Q: The target is the ATP-dependent Clp protease adaptor ClpS from a Phycisphaerales bacterium.

Target sequence: MPQDNESMPIDPPSFEESNETATATPELVEPIMDRLPPYAVLLHNDEVTDMLDVIETITDVTPLNRHRAVEVMLEAHMQGVSLVLTTHRELAELYMEQFESKGLTVTIEPAR

Starting nanobody, numbered sequentially: EVQLVESGGGLVQAGGSLRLSCVASGITISDQVLAWYRQPPGNERDWVATIYDDIAIYADSVKGRFTVSRDNAKNTLYLQMNSLEPEDTATYYCWDLGKKIWGQGTLVTVSS

Here is the predicted structure of the unmutated complex.
Amino acid sequence: MPQDNESMPIDPPSFEESNETATATPELVEPIMDRLPPYAVLLHNDEVTDMLDVIETITDVTPLNRHRAVEVMLEAHMQGVSLVLTTHRELAELYMEQFESKGLTVTIEPAR
Amino acid sequence: EVQLVESGGGLVQAGGSLRLSCVASGITISDQVLAWYRQPPGNERDWVATIYDDIAIYADSVKGRFTVSRDNAKNTLYLQMNSLEPEDTATYYCWDLGKKIWGQGTLVTVSS
Repeated sequence: MPQDNESMPIDPPSFEESNETATATPELVEPIMDRLPPYAVLLHNDEVTDMLDVIETITDVTPLNRHRAVEVMLEAHMQGVSLVLTTHRELAELYMEQFESKGLTVTIEPAR
Repeated sequence: EVQLVESGGGLVQAGGSLRLSCVASGITISDQVLAWYRQPPGNERDWVATIYDDIAIYADSVKGRFTVSRDNAKNTLYLQMNSLEPEDTATYYCWDLGKKIWGQGTLVTVSS
């Protein structure tokens, strides 16, 4: 007789008890309110700063690649504001300070 | 003399497609931020799409249906419009952001 602890169900999910097994691991095991809420980092239109400098600042300050940085710069210019990224509050505040040190206008707000 | 000249407009049934062209002369478009706008009858011009360095952004109303592109060798900007709806009826203009120059427009009429 094969000795096999994994053999509790040789046939998957069949009989036994499982159901079932299934352990339902509900997502409620960790309460949502224990997680930090996300914050959106928003770049606002800037008609003074050269577009190449805006792109370079985005790629220097954030992990965004150049393709995404160009999209963000264009969206801010054409639509007034663009979402740079979403992260937790402390890092969003750091990004806002880094952008403002380069002369760009950035705000943060809860992303929910 | 610097000019942008649109073409390719016309009458099309709902669900149809058109490709608009904007040929530039007197300037080289390769480093320009170029955009399409449209003016529905009796309304103000609305932004449609912008392209820079072959990276494009779109107004929400046209995402997934319209594609902007350019051919630098032909000094030409394109707008491919698919799945046209009657609400897309407008005069379409190309715009060079840096030179602040409009084309003359090309009329697109989408019938039910």

A: The structures and binding effects that follow may be plausible, but they are computed, not measured.

Q: What does Y52W do in the nanobody's CDR2?

A: It ranks far lower. The binder's Tyr52 rests against the target's Leu74, whereas the tryptophan variant has no reliable pose. The larger ring may not fit in these surroundings, and the starting design remains the incumbent.

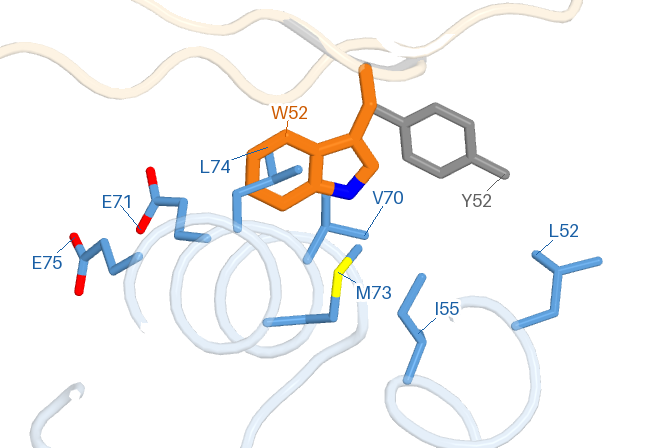
Y52W overlaid on the earlier pose near the target's Leu74, with the old side chain gray, the new one orange and target residues blue. Dashes in these pictures mark polar contacts in a single prediction; the discussion ignores those that don't recur across predictions.

Q: And Y52R/Y58M, both in CDR2?

A: The pair is predicted to be very harmful. Arginine puts a charge where tyrosine meets the target's nonpolar Leu74, while the binder's Tyr58 has no stable contact to lose. No dependable pose emerges, so the cause is uncertain.

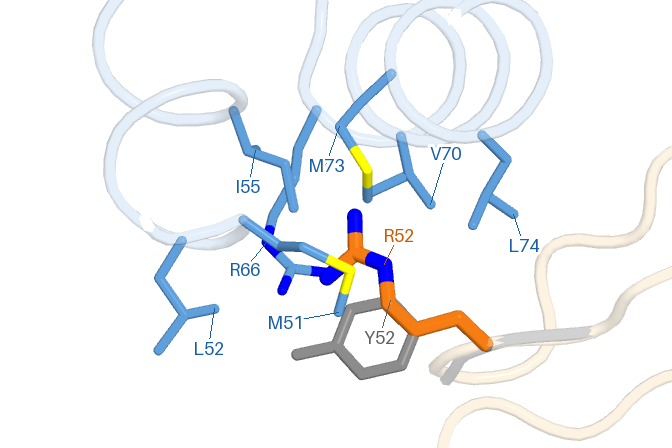
Y52R overlaid on the earlier pose near the target's Met73 and Leu74.

Q: What about D53G/I55V in the same loop?

A: Computed binding goes up, making this the incumbent. Gly53 gives up the aspartate's salt bridge to the target's Arg66, while the smaller Val55 still touches the target's His67, Val70 and Glu71. The binder's Thr50 gains contact with Leu74, and its Leu97 with Met51. Trimming the loop may let it settle closer, though neither substitution can be credited alone.

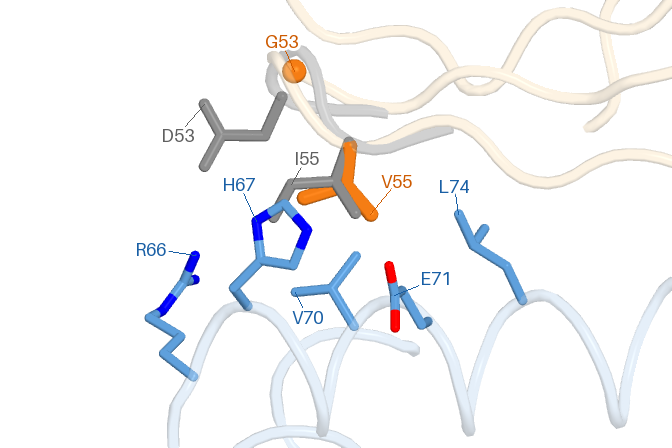
I55V and D53G beside the target's Arg66, His67, Val70 and Glu71.

Q: How does V33I/I57V/L97D fare, with a substitution in each CDR?

A: It ranks higher and becomes the incumbent. In CDR3, Asp97 trades leucine's contact with the target's Met51 for a hydrogen bond to His77, a suitable partner for a carboxylate. In CDR1, Ile33 keeps the target's Met51 and Leu74. Val57 retains Glu71, Leu74 and Glu75 but loses Met78, and the binder's Thr50 loses Leu74. The hydrogen bond could explain the gain, but it comes with two other substitutions.

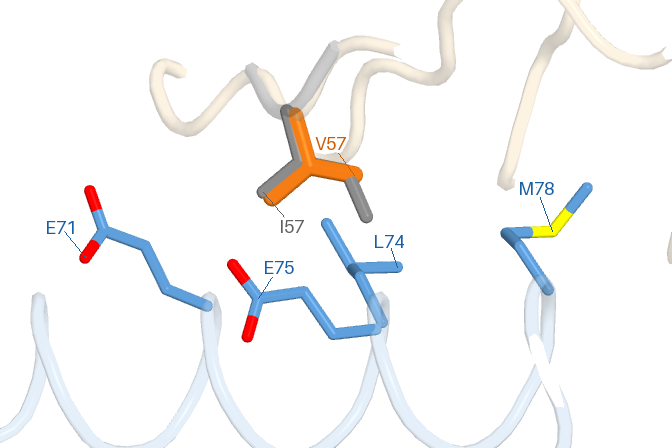
I57V beside the target's Glu71, Leu74, Glu75 and Met78.

Q: What happens with A35D/Y52F?

A: Computed binding goes down sharply. In CDR1, Asp35 only grazes the target's Met78, as alanine does, but brings a charge to a nonpolar patch. Phe52 keeps Leu74 and loses the contact that tyrosine now has with Met73. The binder's Ile33 also loses Leu74, and its Tyr37 and Thr50 lose Met78. Either substitution could be loosening the packing.

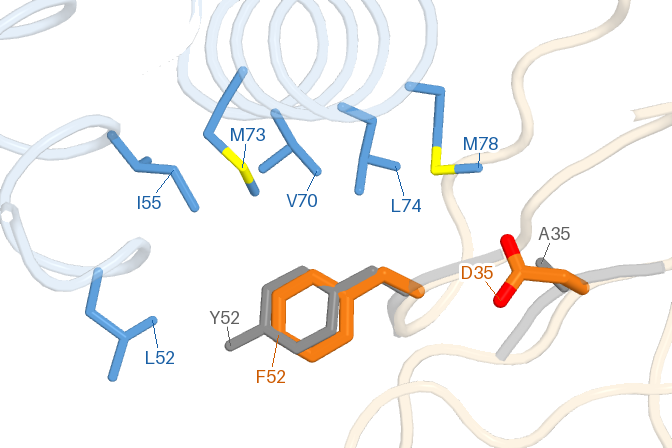
Y52F and A35D with the target's Met73, Leu74 and Met78.

Q: And T50N alone, in CDR2?

A: It is predicted to be strongly deleterious. Asn50 keeps threonine's contact with the target's Met78 and adds Leu74, while the binder's Tyr52 shifts from Met73 to Val70. The contacts offer no clear explanation, though an amide may be too polar between these greasy side chains.

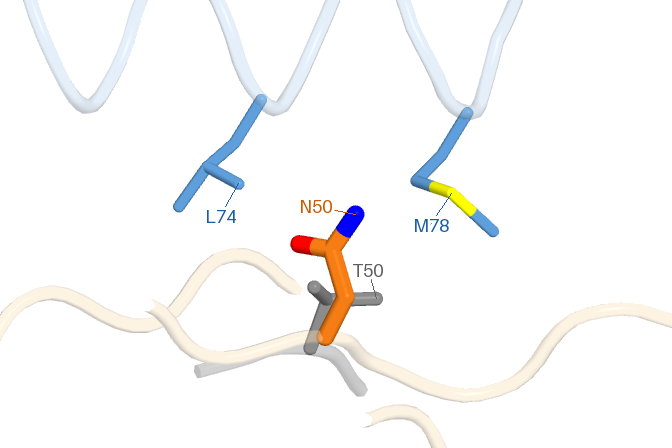
T50N beside the target's Leu74 and Met78.

Q: What does V55D/A56V/D97H do?

A: This design ranks much lower and adopts a different pose. Asp55 loses valine's contacts with the target's His67, Val70 and Glu71, perhaps repelled by that glutamate. Val56 lacks even alanine's faint touch on Glu71, and His97 lies against Met78 instead of hydrogen bonding to His77. With the whole binder moving, no single cause stands out.

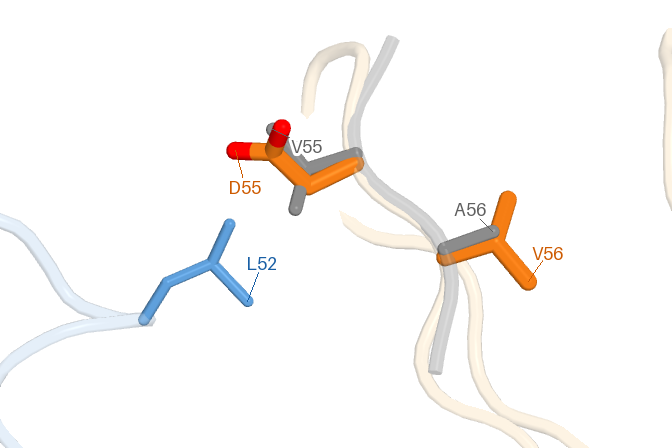
V55D and A56V with the target's Leu52, the old binder overlaid on the new pose.

Q: How about I33V/V57L?

A: The pair is predicted to be very harmful. Back at valine, the binder's position 33 touches the target's Met51 but no longer Leu74. Leu57 keeps Leu74 and Glu75 but loses Glu71. In the framework, Tyr37 loses the target's Met78 and Trp47 loses Gln79, suggesting that small changes of shape unsettle the wider interface.

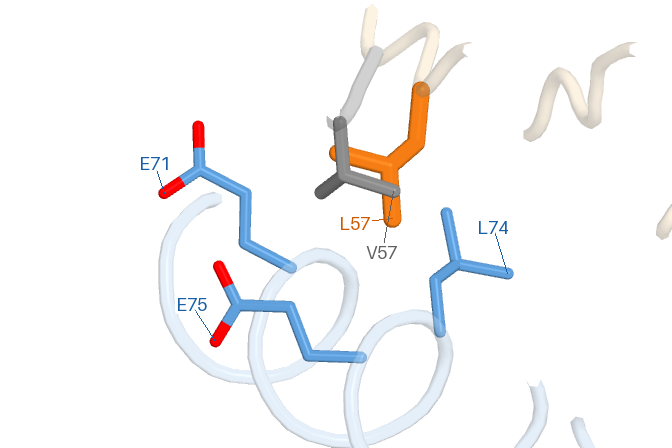
V57L beside the target's Glu71, Leu74 and Glu75.

Q: What comes of A35Y?

A: Computed binding goes down a long way. Where alanine just brushes the target's Met78, Tyr35 packs against it and hydrogen bonds to His77. The binder's Tyr58 also gains a backbone hydrogen bond to Gln79, and its Tyr52 trades Met73 for Val70. However, Ile33 loses the target's Leu74 and Tyr37 loses Met78. The ring seems to displace packing that matters more than the added bonds.

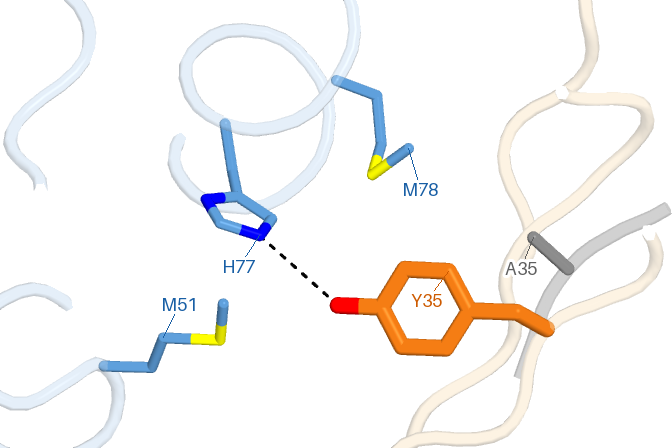
A35Y with the target's Met51, His77 and Met78.

Q: And I33L/V55I?

A: It ranks far lower. Leu33 still meets the target's Met51 and Leu74, and Ile55 still meets His67, Val70 and Glu71. The partners are unchanged and do not explain the drop, though branching or size may matter.

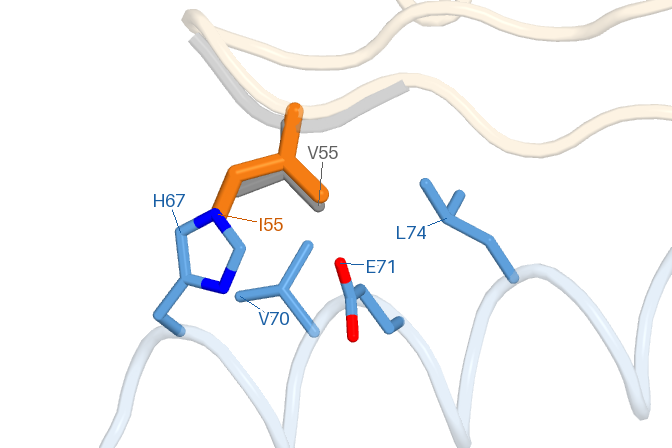
V55I beside the target's His67, Val70 and Glu71.

Q: What about I33N/T50V/V55I?

A: The combination is predicted to be strongly deleterious, and no trustworthy pose is found. Asparagine replaces a nonpolar partner of the target's Met51 and Leu74, valine removes threonine's hydroxyl beside Met78, and isoleucine adds bulk by Val70. Any of them could contribute.

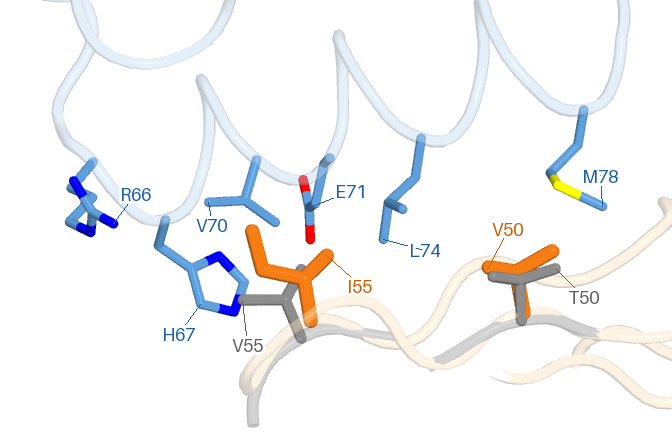
V55I and T50V overlaid on the earlier pose near the target's Val70, Leu74 and Met78.

Q: How does V57P/D97V do?

A: Computed binding goes down steeply, with no reliable pose. Val97 cannot make aspartate's hydrogen bond to the target's His77, and proline may distort the backbone where Val57 meets Glu71, Leu74 and Glu75.

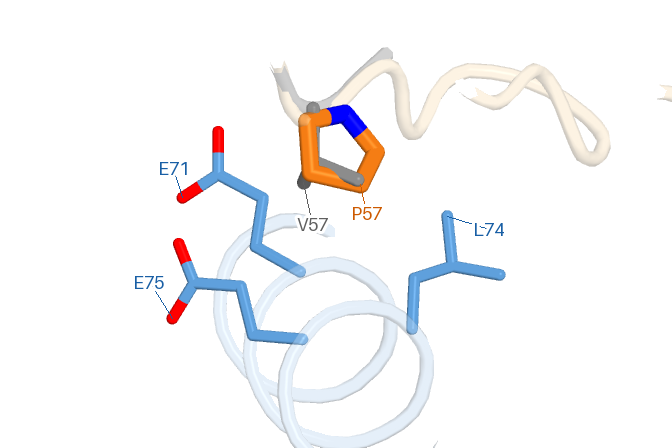
V57P overlaid on the earlier pose near the target's Glu71, Leu74 and Glu75.

Q: And V57H alone?

A: It ranks much lower, again without a dependable pose. A flat, polar ring is probably a poor replacement for the compact valine that lies against the target's Leu74 and neighboring glutamates.

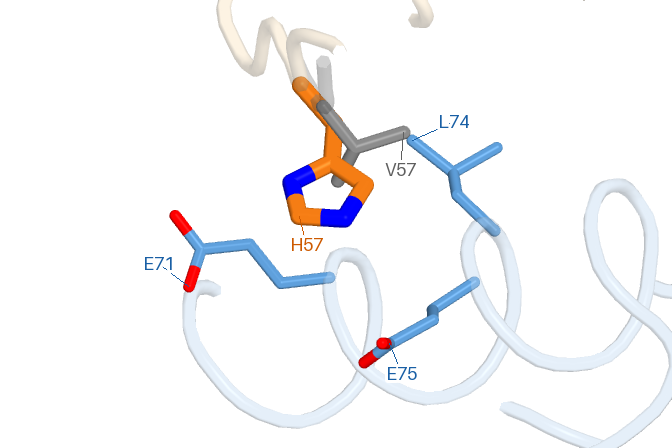
V57H with the target's Glu71, Leu74 and Glu75.

Q: What does V57N do there?

A: It is predicted to be very harmful. Asn57 keeps contact with the target's Glu71 and hydrogen bonds to its backbone, but loses Leu74 and Glu75. The binder's Trp47 also loses Met78. Despite the nearby charges, this position appears to favor nonpolar packing over a hydrogen bond.

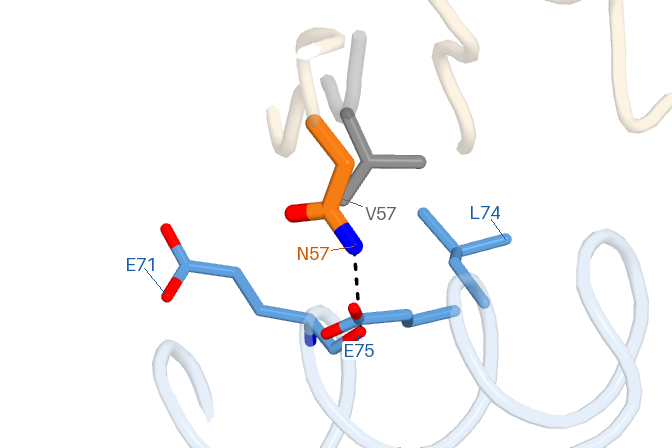
V57N with the target's Glu71, Leu74 and Glu75.

Q: What happens with I33F/Y52F/V55P?

A: The design ranks far lower, and its pose changes. Phe33 leaves the target's Met51 and Leu74 for the target's Ile55 and Val70. Phe52 keeps Leu74 but exchanges Met73 for His67 and Val70, which Pro55 no longer touches, having lost all of valine's contacts. Added bulk or a stiffer loop might drive the shift.

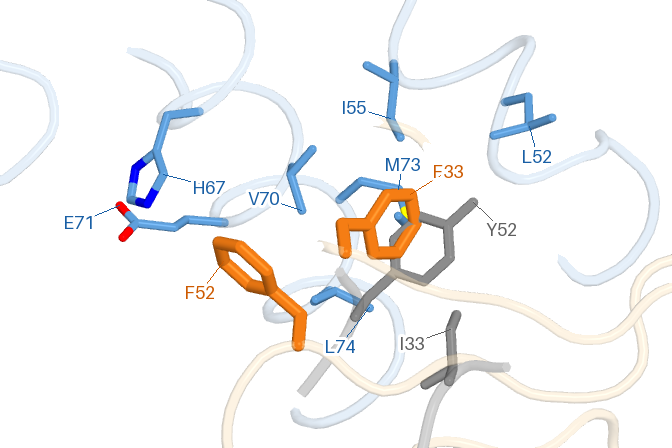
Y52F and I33F with the target's Ile55, His67, Val70 and Leu74.

Q: And Y52W on the present incumbent?

A: It is predicted to be beneficial, and this design becomes the incumbent. Trp52 keeps tyrosine's contacts with the target's Met73 and Leu74 and extends to the target's Ile55 and Val70, a nonpolar patch well suited to a broad ring. The same substitution ranks far lower in the starting design, so the intervening substitutions presumably make room for it or reposition it. Which ones do so is unresolved.

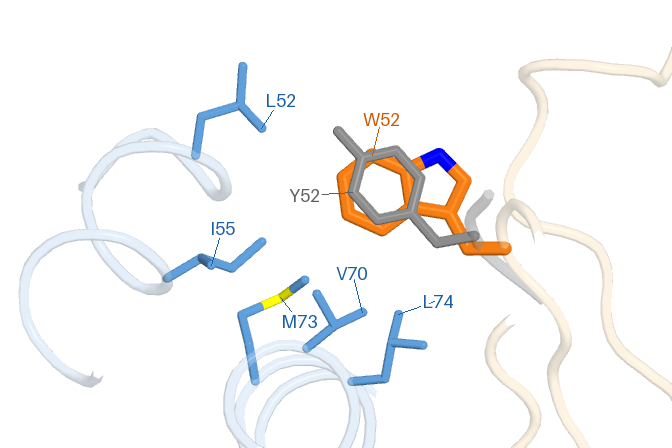
Y52W with the target's Ile55, Val70, Met73 and Leu74.

Q: What does Q32H/A56T/K99N do?

A: It is predicted to be neutral, and the incumbent stays. The binder's positions 32 in CDR1 and 99 in CDR3 have no stable target contact before or after. Thr56, like alanine, only skims the target's Glu71. Such peripheral positions plausibly have little influence.

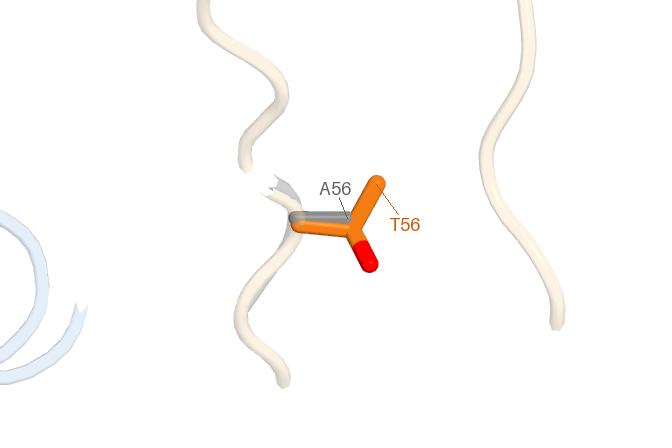
A56T, with no target residue close enough to be drawn.

Q: Which design is best overall?

A: The one carrying V33I/Y52W/D53G/I55V/I57V/L97D ranks far higher than the start and has a confidently predicted interface.

Its sequence: EVQLVESGGGLVQAGGSLRLSCVASGITISDQILAWYRQPPGNERDWVATIWGDVAVYADSVKGRFTVSRDNAKNTLYLQMNSLEPEDTATYYCWDDGKKIWGQGTLVTVSS

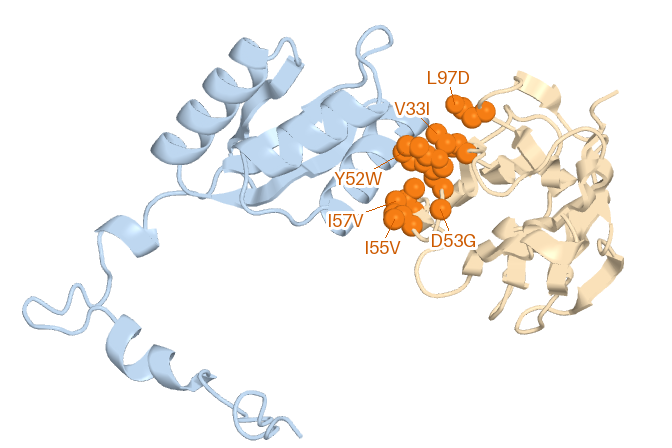
The final complex, with the target pale blue, the binder pale orange and side chains that differ from the start as orange spheres.

Q: What does this target want from a binder?

A: The predictions favor closely fitted, mostly nonpolar packing against its helices. The binder's Ile33 spans the target's Met51 and Leu74, and Trp52 covers the target's Ile55, Val70, Met73 and Leu74, though tryptophan is favored only with the other substitutions in place. Compact valines suit binder positions 55, against His67, Val70 and Glu71, and 57, against Glu71, Leu74 and Glu75. The binder's Tyr37, Trp47 and Thr50 gather around Met78, with Trp47 also reaching Gln79. Asp97 supplies a hydrogen bond to the target's His77, while the salt bridge to Arg66 appears dispensable.

The predictions disfavor a large ring at binder position 35, asparagine at 50, and histidine or asparagine at 57. Combinations that put proline at 55 or 57, or aspartate at 35 or 55, also rank far lower, though the individual effects are unknown. Above all, they disfavor gaining a hydrogen bond at the cost of packing on the target's Leu74 and Met78.